Researcher: A threonine near the end of a helix sits in this site, on a YCII-related domain-containing protein. The binder is a nanobody, numbered sequentially rather than by an antibody scheme.

Target: MKQYLITGYDHTDEGALKRRMDVRPHHLDGVHELLANNNYVMGGSILDDAGKMIGSVMVLQFETEEELEAWKKGEIYITAGVWETVDVKPFRVAVSVAM

Starting nanobody: EVQLVESGGGVVQPGGSLRLSCAASGFTFSDDNMYWYRQAAGIERELIASISSGGFTFYVDSVKGRFTISRDNSENTMYLQMNSLRAEDTGLYYCAKLRVTERGTTIYISRDADVWGQGTLVTVSS

Backbone model:
Amino acid sequence: MKQYLITGYDHTDEGALKRRMDVRPHHLDGVHELLANNNYVMGGSILDDAGKMIGSVMVLQFETEEELEAWKKGEIYITAGVWETVDVKPFRVAVSVAM
Amino acid sequence: EVQLVESGGGVVQPGGSLRLSCAASGFTFSDDNMYWYRQAAGIERELIASISSGGFTFYVDSVKGRFTISRDNSENTMYLQMNSLRAEDTGLYYCAKLRVTERGTTIYISRDADVWGQGTLVTVSS
Repeated sequence: MKQYLITGYDHTDEGALKRRMDVRPHHLDGVHELLANNNYVMGGSILDDAGKMIGSVMVLQFETEEELEAWKKGEIYITAGVWETVDVKPFRVAVSVAM
Repeated sequence: EVQLVESGGGVVQPGGSLRLSCAASGFTFSDDNMYWYRQAAGIERELIASISSGGFTFYVDSVKGRFTISRDNSENTMYLQMNSLRAEDTGLYYCAKLRVTERGTTIYISRDADVWGQGTLVTVSS
């Protein structure tokens, strides 16, 4: 599978955190589907100095670019405007640990 | 040009029902995800429901179980069926699509680039 590093940053307006929290359960449902299909490697929230969520990092893997494009079209943090920018780069996991 | 026209708002008693419509033109409706937002007095617009191009739905907790979003791609129309209405549901209801632009490795999502119509007013009062 080809791996991708996905870095998303939220909008910075006063409503940004609420938008993330309102849809986060759906985002996590999507993560569980990715896990079930062997498409999810790891991920988490980017935090500011106060511990507030301001973005996300995900490492995903897919057999085809069509699967990656389908993920982009269905990801609630994209489609509901939680992220303002999302960078998607080819990636290779070098070292990981059991959680 | 992209146009989204909301209709179906009105005055209703608590516990009542309304069905909102969003007529869309100027883009390929069947390819896009669509959204309902609402704006109560003194509050910023908030997402309340979404429906993907493939029909997958999402609802915020405050409306889950009471509201149903749907789409009819042959009519370029999205709907919001609102049941068991409460006073806190009072507000202007907007439909929307977001502008999503991909350049190089980066996707840009602009909330301000979407065209907002006049909305449709829902008033829940006894």

Modeller: That is target T79, touched by binder N33 and Y35, while the binder's CDR3 loop pairs with the target strand from E84 to K89. Every structure and binding outcome here is computed, with nothing measured.

Researcher: The first round is L98R in CDR3, where leucine rests against target A80. Would the variant be predicted to bind less well than the start?

Modeller: No, better, so it becomes the template, the design that further mutations build on. Arginine hydrogen-bonds to target T79's backbone, probably because a helix end offers free carbonyls that leucine cannot use.

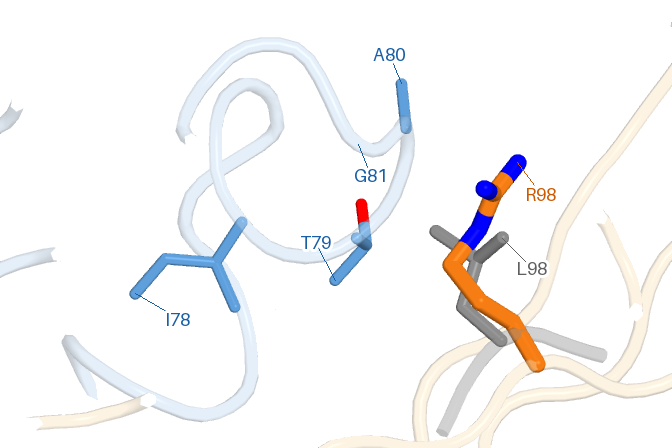
L98R beside target T79 and A80, with the old side chain gray, the new orange and target residues blue. Throughout, dashed lines are the polar contacts of just the one model drawn; some don't hold up in repeat predictions, and the text doesn't count them.

Researcher: Next come V100Y, E102W and T105W. Valine grazes target I78, and glutamate forms a salt bridge with target K72, near E69. Threonine hydrogen-bonds to target D87, pairs backbones with V88 and touches K89. Do these improve predicted binding?

Modeller: No, they make it much worse. No reliable binding arrangement emerges, so crowding by the aromatic rings is only a guess.

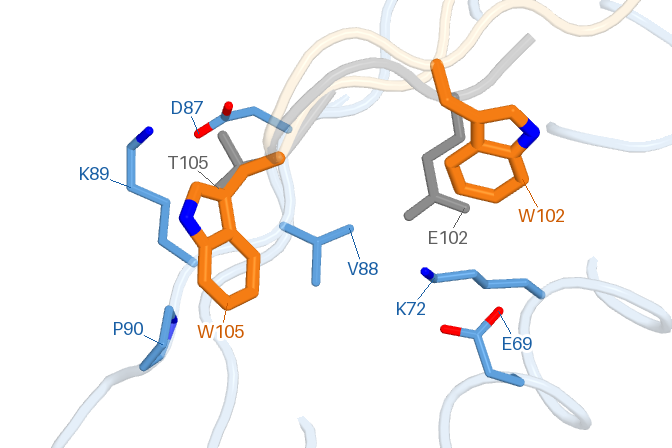
T105W and E102W with target E69, K72, D87 and K89.

Researcher: Take R98S, T106N and I107W. Arginine bonds to target T79, threonine bonds to target D87, and isoleucine lies against target K72 and V86. Is this a stronger predicted binder than the template?

Modeller: No, far weaker, with no dependable placement on the target. The mutations cannot be blamed individually.

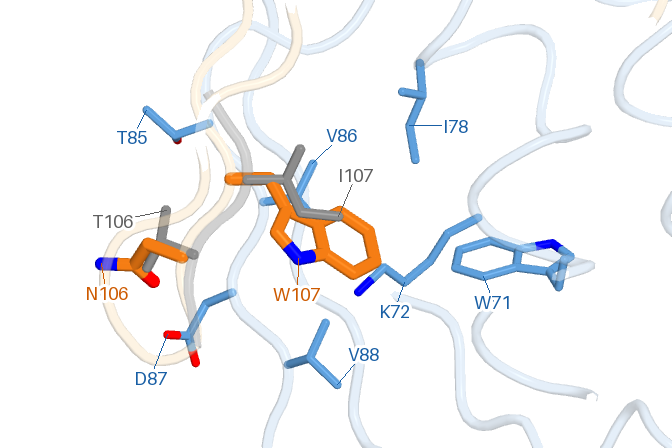
I107W and T106N with target K72, V86 and D87.

Researcher: Y108F and R111H replace a tyrosine on target T85 and an arginine against target H11, D13 and R19. Would they be expected to mature affinity?

Modeller: No, predicted affinity erodes. Both replacements keep those neighbours, but binder E102 loses its salt bridge and other CDR3 packing thins, suggesting an indirect cost.

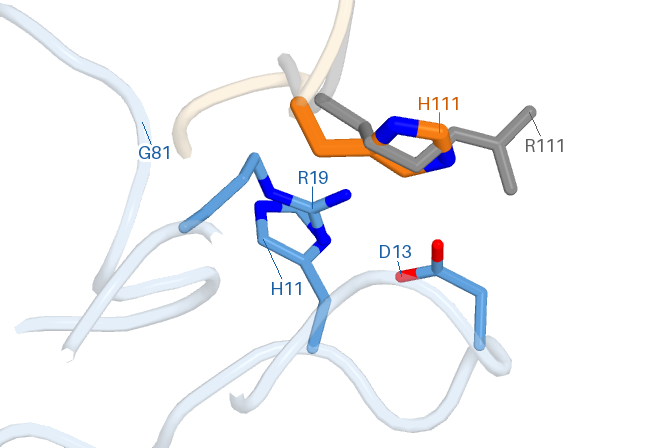
R111H with target H11, D13 and R19.

Researcher: In F56Q with I107T, the CDR2 phenylalanine covers target A70, K73 and G74, and the isoleucine meets target K72 and V86. Would this bind less well in the predictions?

Modeller: Yes, less well. Glutamine retains only target G74, threonine loses target K72, and binder E102's salt bridge disappears. Polar replacements may suit the lysines' hydrocarbon stems poorly.

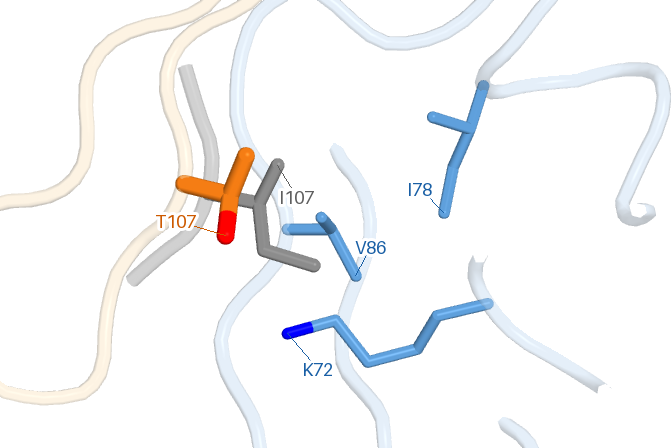
I107T with target K72, I78 and V86.

Researcher: D32E alters a CDR1 residue without lasting target contact, and V100I alters the valine grazing target I78. Does the pair improve modelled binding?

Modeller: Yes, and both join the template. Glutamate still finds no steady partner and isoleucine only brushes target I78, so the contacts leave the gain unexplained.

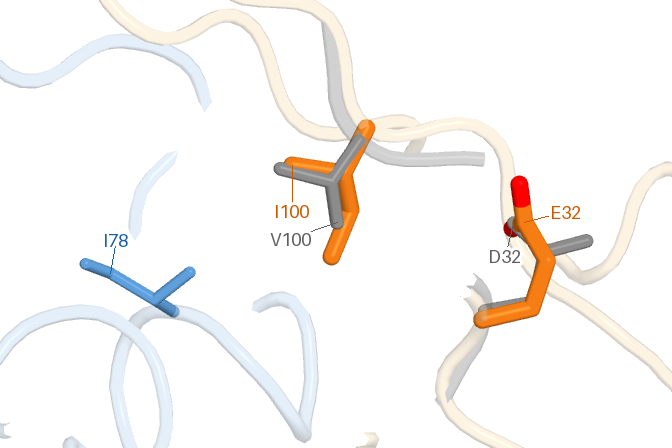
V100I and D32E with target I78.

Researcher: Now Y108R and I109T. Tyrosine touches target T85. Isoleucine touches target I78 and W83, while its backbone bonds to target H11 and E84. Is the variant predicted to be stronger?

Modeller: No, weaker. Arginine keeps target T85, and threonine trades packing against target W83 for a bond to its backbone. Arginine may replace the ring poorly, but its effect is not isolated.

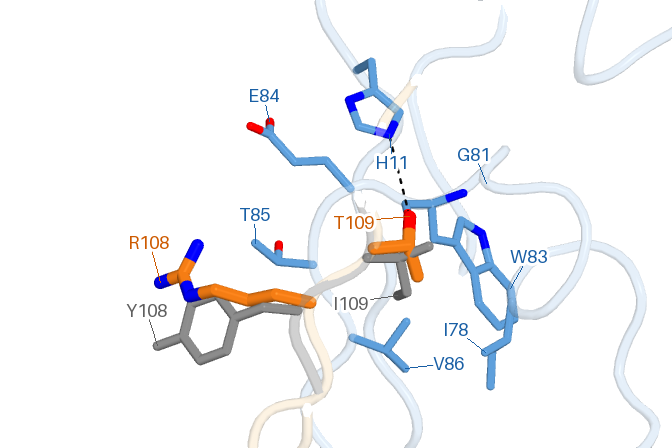
I109T and Y108R with target H11, W83, E84 and T85.

Researcher: I109T returns with S110A and A113P. The isoleucine has those same contacts, serine skims target H11 and G81, and alanine has no steady partner. Would this count as maturing affinity in the predictions?

Modeller: Yes, predicted affinity rises, and all three enter the template. Threonine bonds to target I78's backbone and touches target G81, while the other two mutated positions gain no contacts. The hydroxyl may suit the helix end, and proline may stiffen the loop, but the credit belongs to the set.

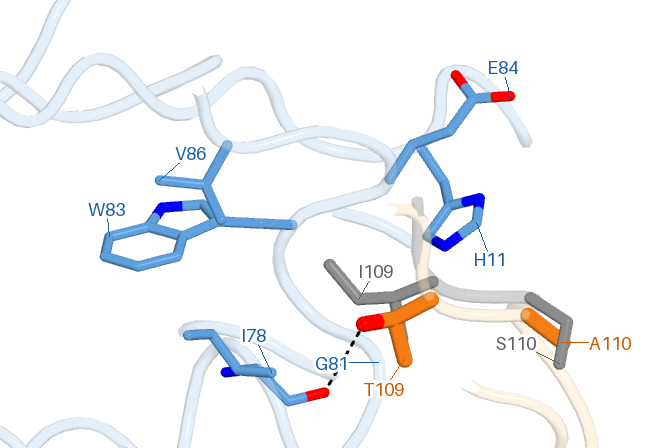
I109T and S110A with target H11, I78 and G81.

Researcher: Consider I107W alone. Isoleucine now nestles among target K72, I78 and V86. Would the variant be expected to bind less well?

Modeller: Yes, far less well. Tryptophan keeps target K72 and the backbone pairing with V86, but stops packing against I78 and V86. The ring is probably too large for this space between helix and strand.

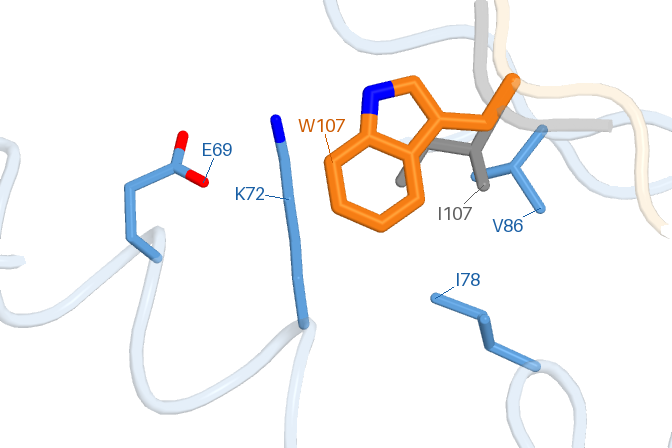
I107W with target K72, I78 and V86.

Researcher: F58L and T106S change a CDR2 ring against target V23, H26 and I76, and a threonine contacting target T85 and D87. Do they improve predicted binding?

Modeller: No, it worsens sharply, and the nanobody's position becomes uncertain. Both side chains shrink, so lost packing is plausible.

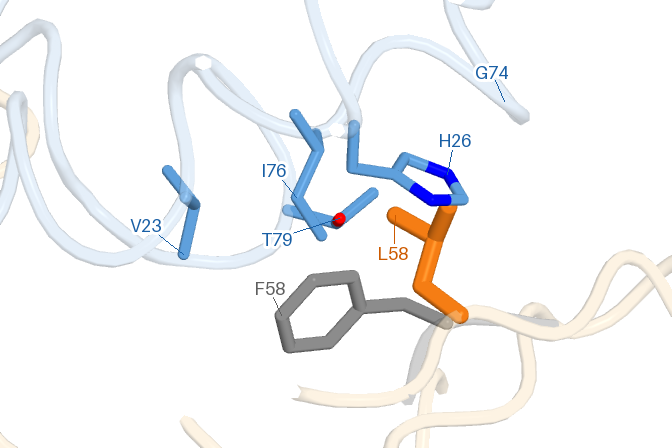
F58L, laid onto the earlier design's pose, with target V23, H26 and I76.

Researcher: What about Y35V, E102L and R111P? The CDR1 tyrosine touches target T79 and bonds to its backbone, glutamate pairs with target K72, and arginine meets target H11, D13 and R19. Is this a stronger modelled binder?

Modeller: No, much weaker. Valine and leucine hold no steady contacts, and proline loses target D13. Stripping polar groups from separate parts of the interface probably adds up.

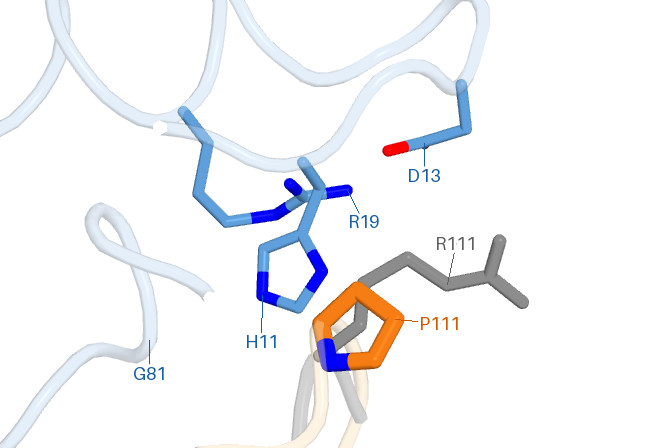
R111P with target H11, D13 and R19.

Researcher: F56W, R98S and R111Y replace the ring on target K73 and G74, the arginine on target T79 and A80, and the arginine on target H11, D13 and R19. Would affinity be expected to mature?

Modeller: No, predicted affinity falls steeply. Tyrosine keeps the packing partners, but tryptophan loses target K73 and serine disengages. Serine is probably too short to reach the helix end, though the others may contribute.

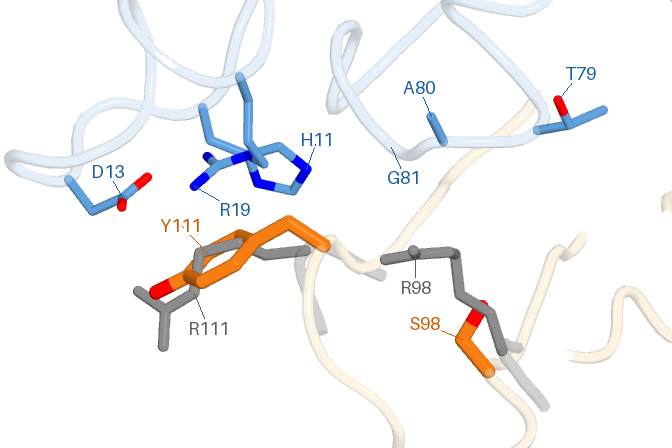
R111Y and R98S with target H11, R19, T79 and A80.

Researcher: Next are T105Q, T109K and A110H. Binder T105 contacts target D87, V88 and K89, binder T109 contacts target H11, I78, G81 and E84, and alanine brushes target H11 and G81. Would this be predicted to bind less well?

Modeller: Yes, by a wide margin. There is no trustworthy complex to inspect, but larger side chains may obstruct the strand pairing.

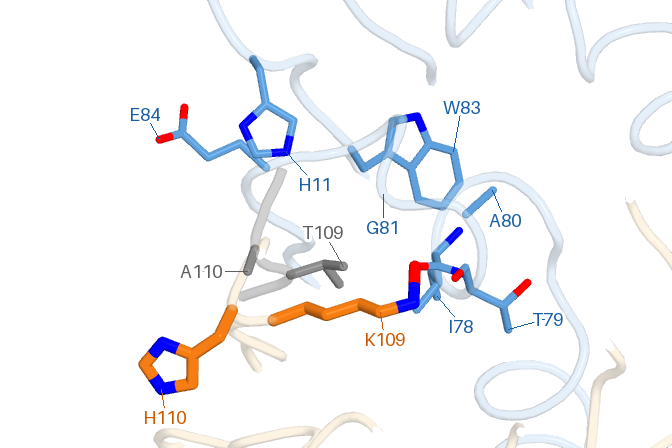
T109K and A110H with target H11, I78, G81 and E84.

Researcher: E102H, T105Y and T106L replace the glutamate paired with target K72 and the threonines bonded to target D87. Does computed binding improve?

Modeller: No, it worsens. Tyrosine lies against target V88, K89 and P90, leucine touches target D87, and histidine has no stable partner. That packing apparently cannot repay the lost salt bridge and side-chain hydrogen bonds.

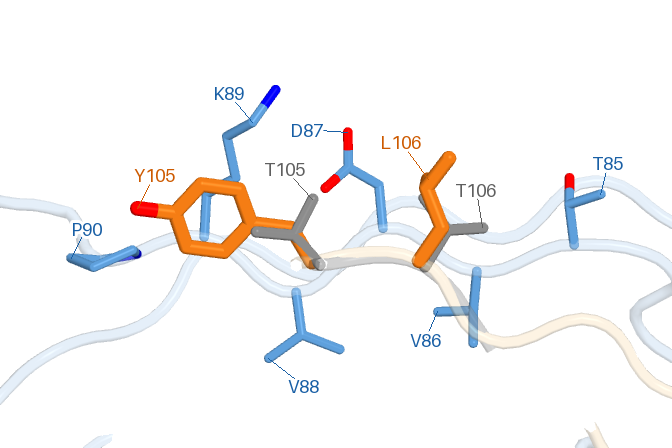
T105Y and T106L with target D87, V88, K89 and P90.

Researcher: With S53R, R98K and I100V, the CDR2 serine grazes target K73, arginine holds target T79 and A80, and isoleucine now rests on target I78. Is the variant expected to be stronger?

Modeller: No, far weaker. The new arginine touches target K73, lysine bonds to the backbone of target A80 instead of T79, and valine loses contact. Lysine may lack the necessary bonding geometry, though this round cannot separate the causes.

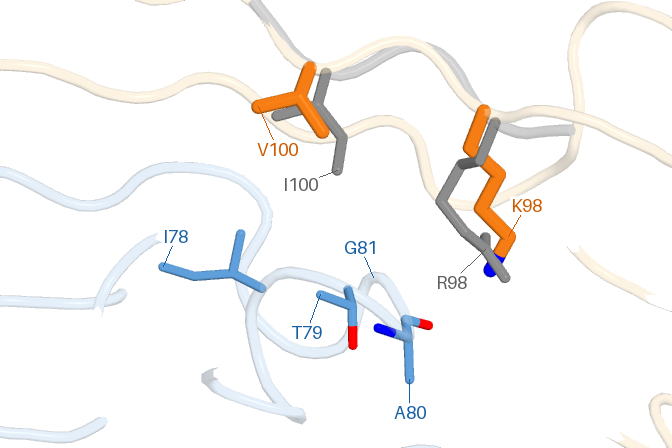
R98K and I100V with target I78, T79 and A80.

Researcher: Y35Q alone replaces the tyrosine that both touches target T79 and bonds to its backbone. Would that be predicted to be an affinity-maturing mutation?

Modeller: No, modelled affinity declines. Glutamine keeps the hydrogen bond but loses the packing, and contacts shift elsewhere. This suggests that the ring contributes beyond carrying a hydroxyl.

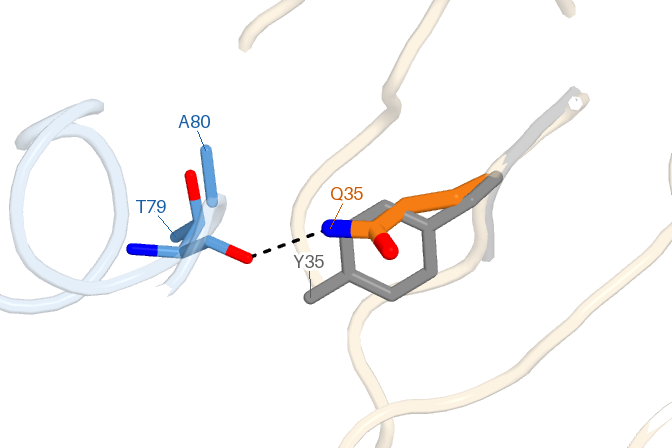
Y35Q with target T79 and A80.

Researcher: R98T, I107V and Y108V all fall in CDR3. Arginine holds target T79 and A80, isoleucine sits among target K72, I78 and V86, and tyrosine lies on target T85. Would this variant be expected to bind less well than the template?

Modeller: Yes, much less well, and it settles into no reliable position on the target. All three side chains get smaller, which may loosen the hold on helix end and strand together, but their shares are unknown.

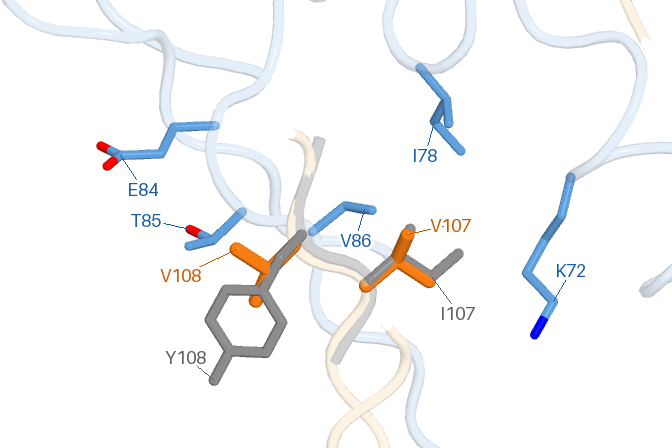
I107V and Y108V with target K72, I78, T85 and V86.

Researcher: R98L puts the starting leucine in place of the arginine that bonds to target T79 and touches A80. Does it improve predicted binding?

Modeller: No, it makes it much worse. Leucine merely skims target T79, A80 and G81, and binder T109 loses its bond to target I78. Arginine seems to anchor the helix end and steady the rest of CDR3.

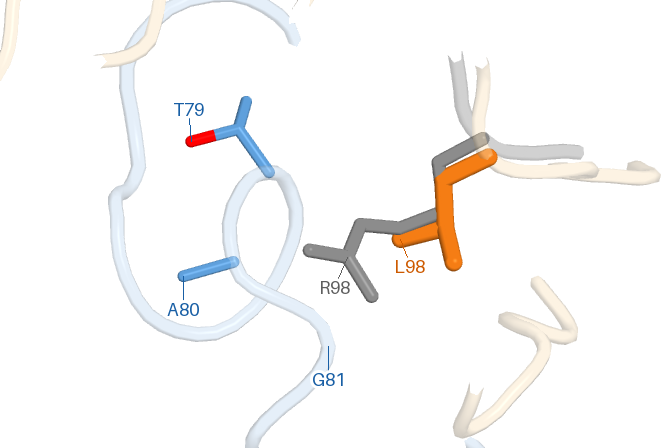
R98L with target T79, A80 and G81.

Researcher: Which design is best overall?

Modeller: The template carrying D32E, L98R, V100I, I109T, S110A and A113P. It is predicted to bind far better than the start, and its interface is modelled with confidence.

Final nanobody: EVQLVESGGGVVQPGGSLRLSCAASGFTFSDENMYWYRQAAGIERELIASISSGGFTFYVDSVKGRFTISRDNSENTMYLQMNSLRAEDTGLYYCAKRRITERGTTIYTARDPDVWGQGTLVTVSS

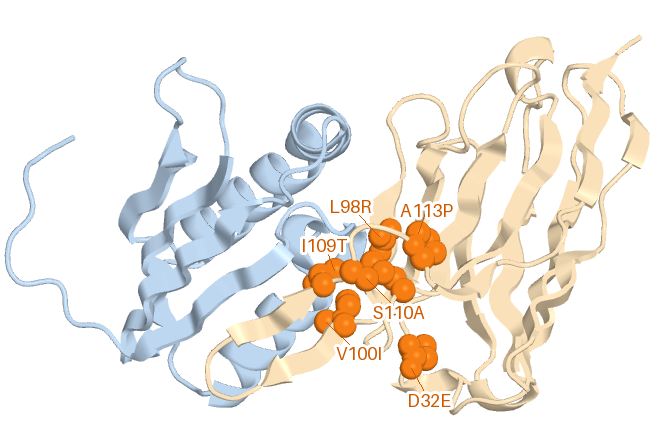
The whole final complex, with the target pale blue, the binder pale orange and the side chains that differ from the start as orange spheres.

Researcher: What does this target want from a binder?

Modeller: At the helix end around target T79, the predictions favor side chains that both pack and donate a hydrogen bond to the backbone, namely binder R98 and Y35. Between target K72, I78 and V86, they favor a medium-sized hydrophobic residue, binder I107. Single mutations support these choices, and argue against leucine at binder position 98, glutamine at 35 and tryptophan at 107.

The rest comes from grouped mutations and is less certain. The predictions favor CDR3 pairing with the target strand, with binder T105 and T106 offering hydroxyls to target D87, binder Y108 lying on target T85, and compact residues at binder positions 109 and 110. They also favor the rings of binder F56 and F58 against the helices, acidic binder E102 beside target K72, and binder R111 by target H11 and D13. They discourage crowding the small residues along the paired strand or trading its polar contacts for extra bulk.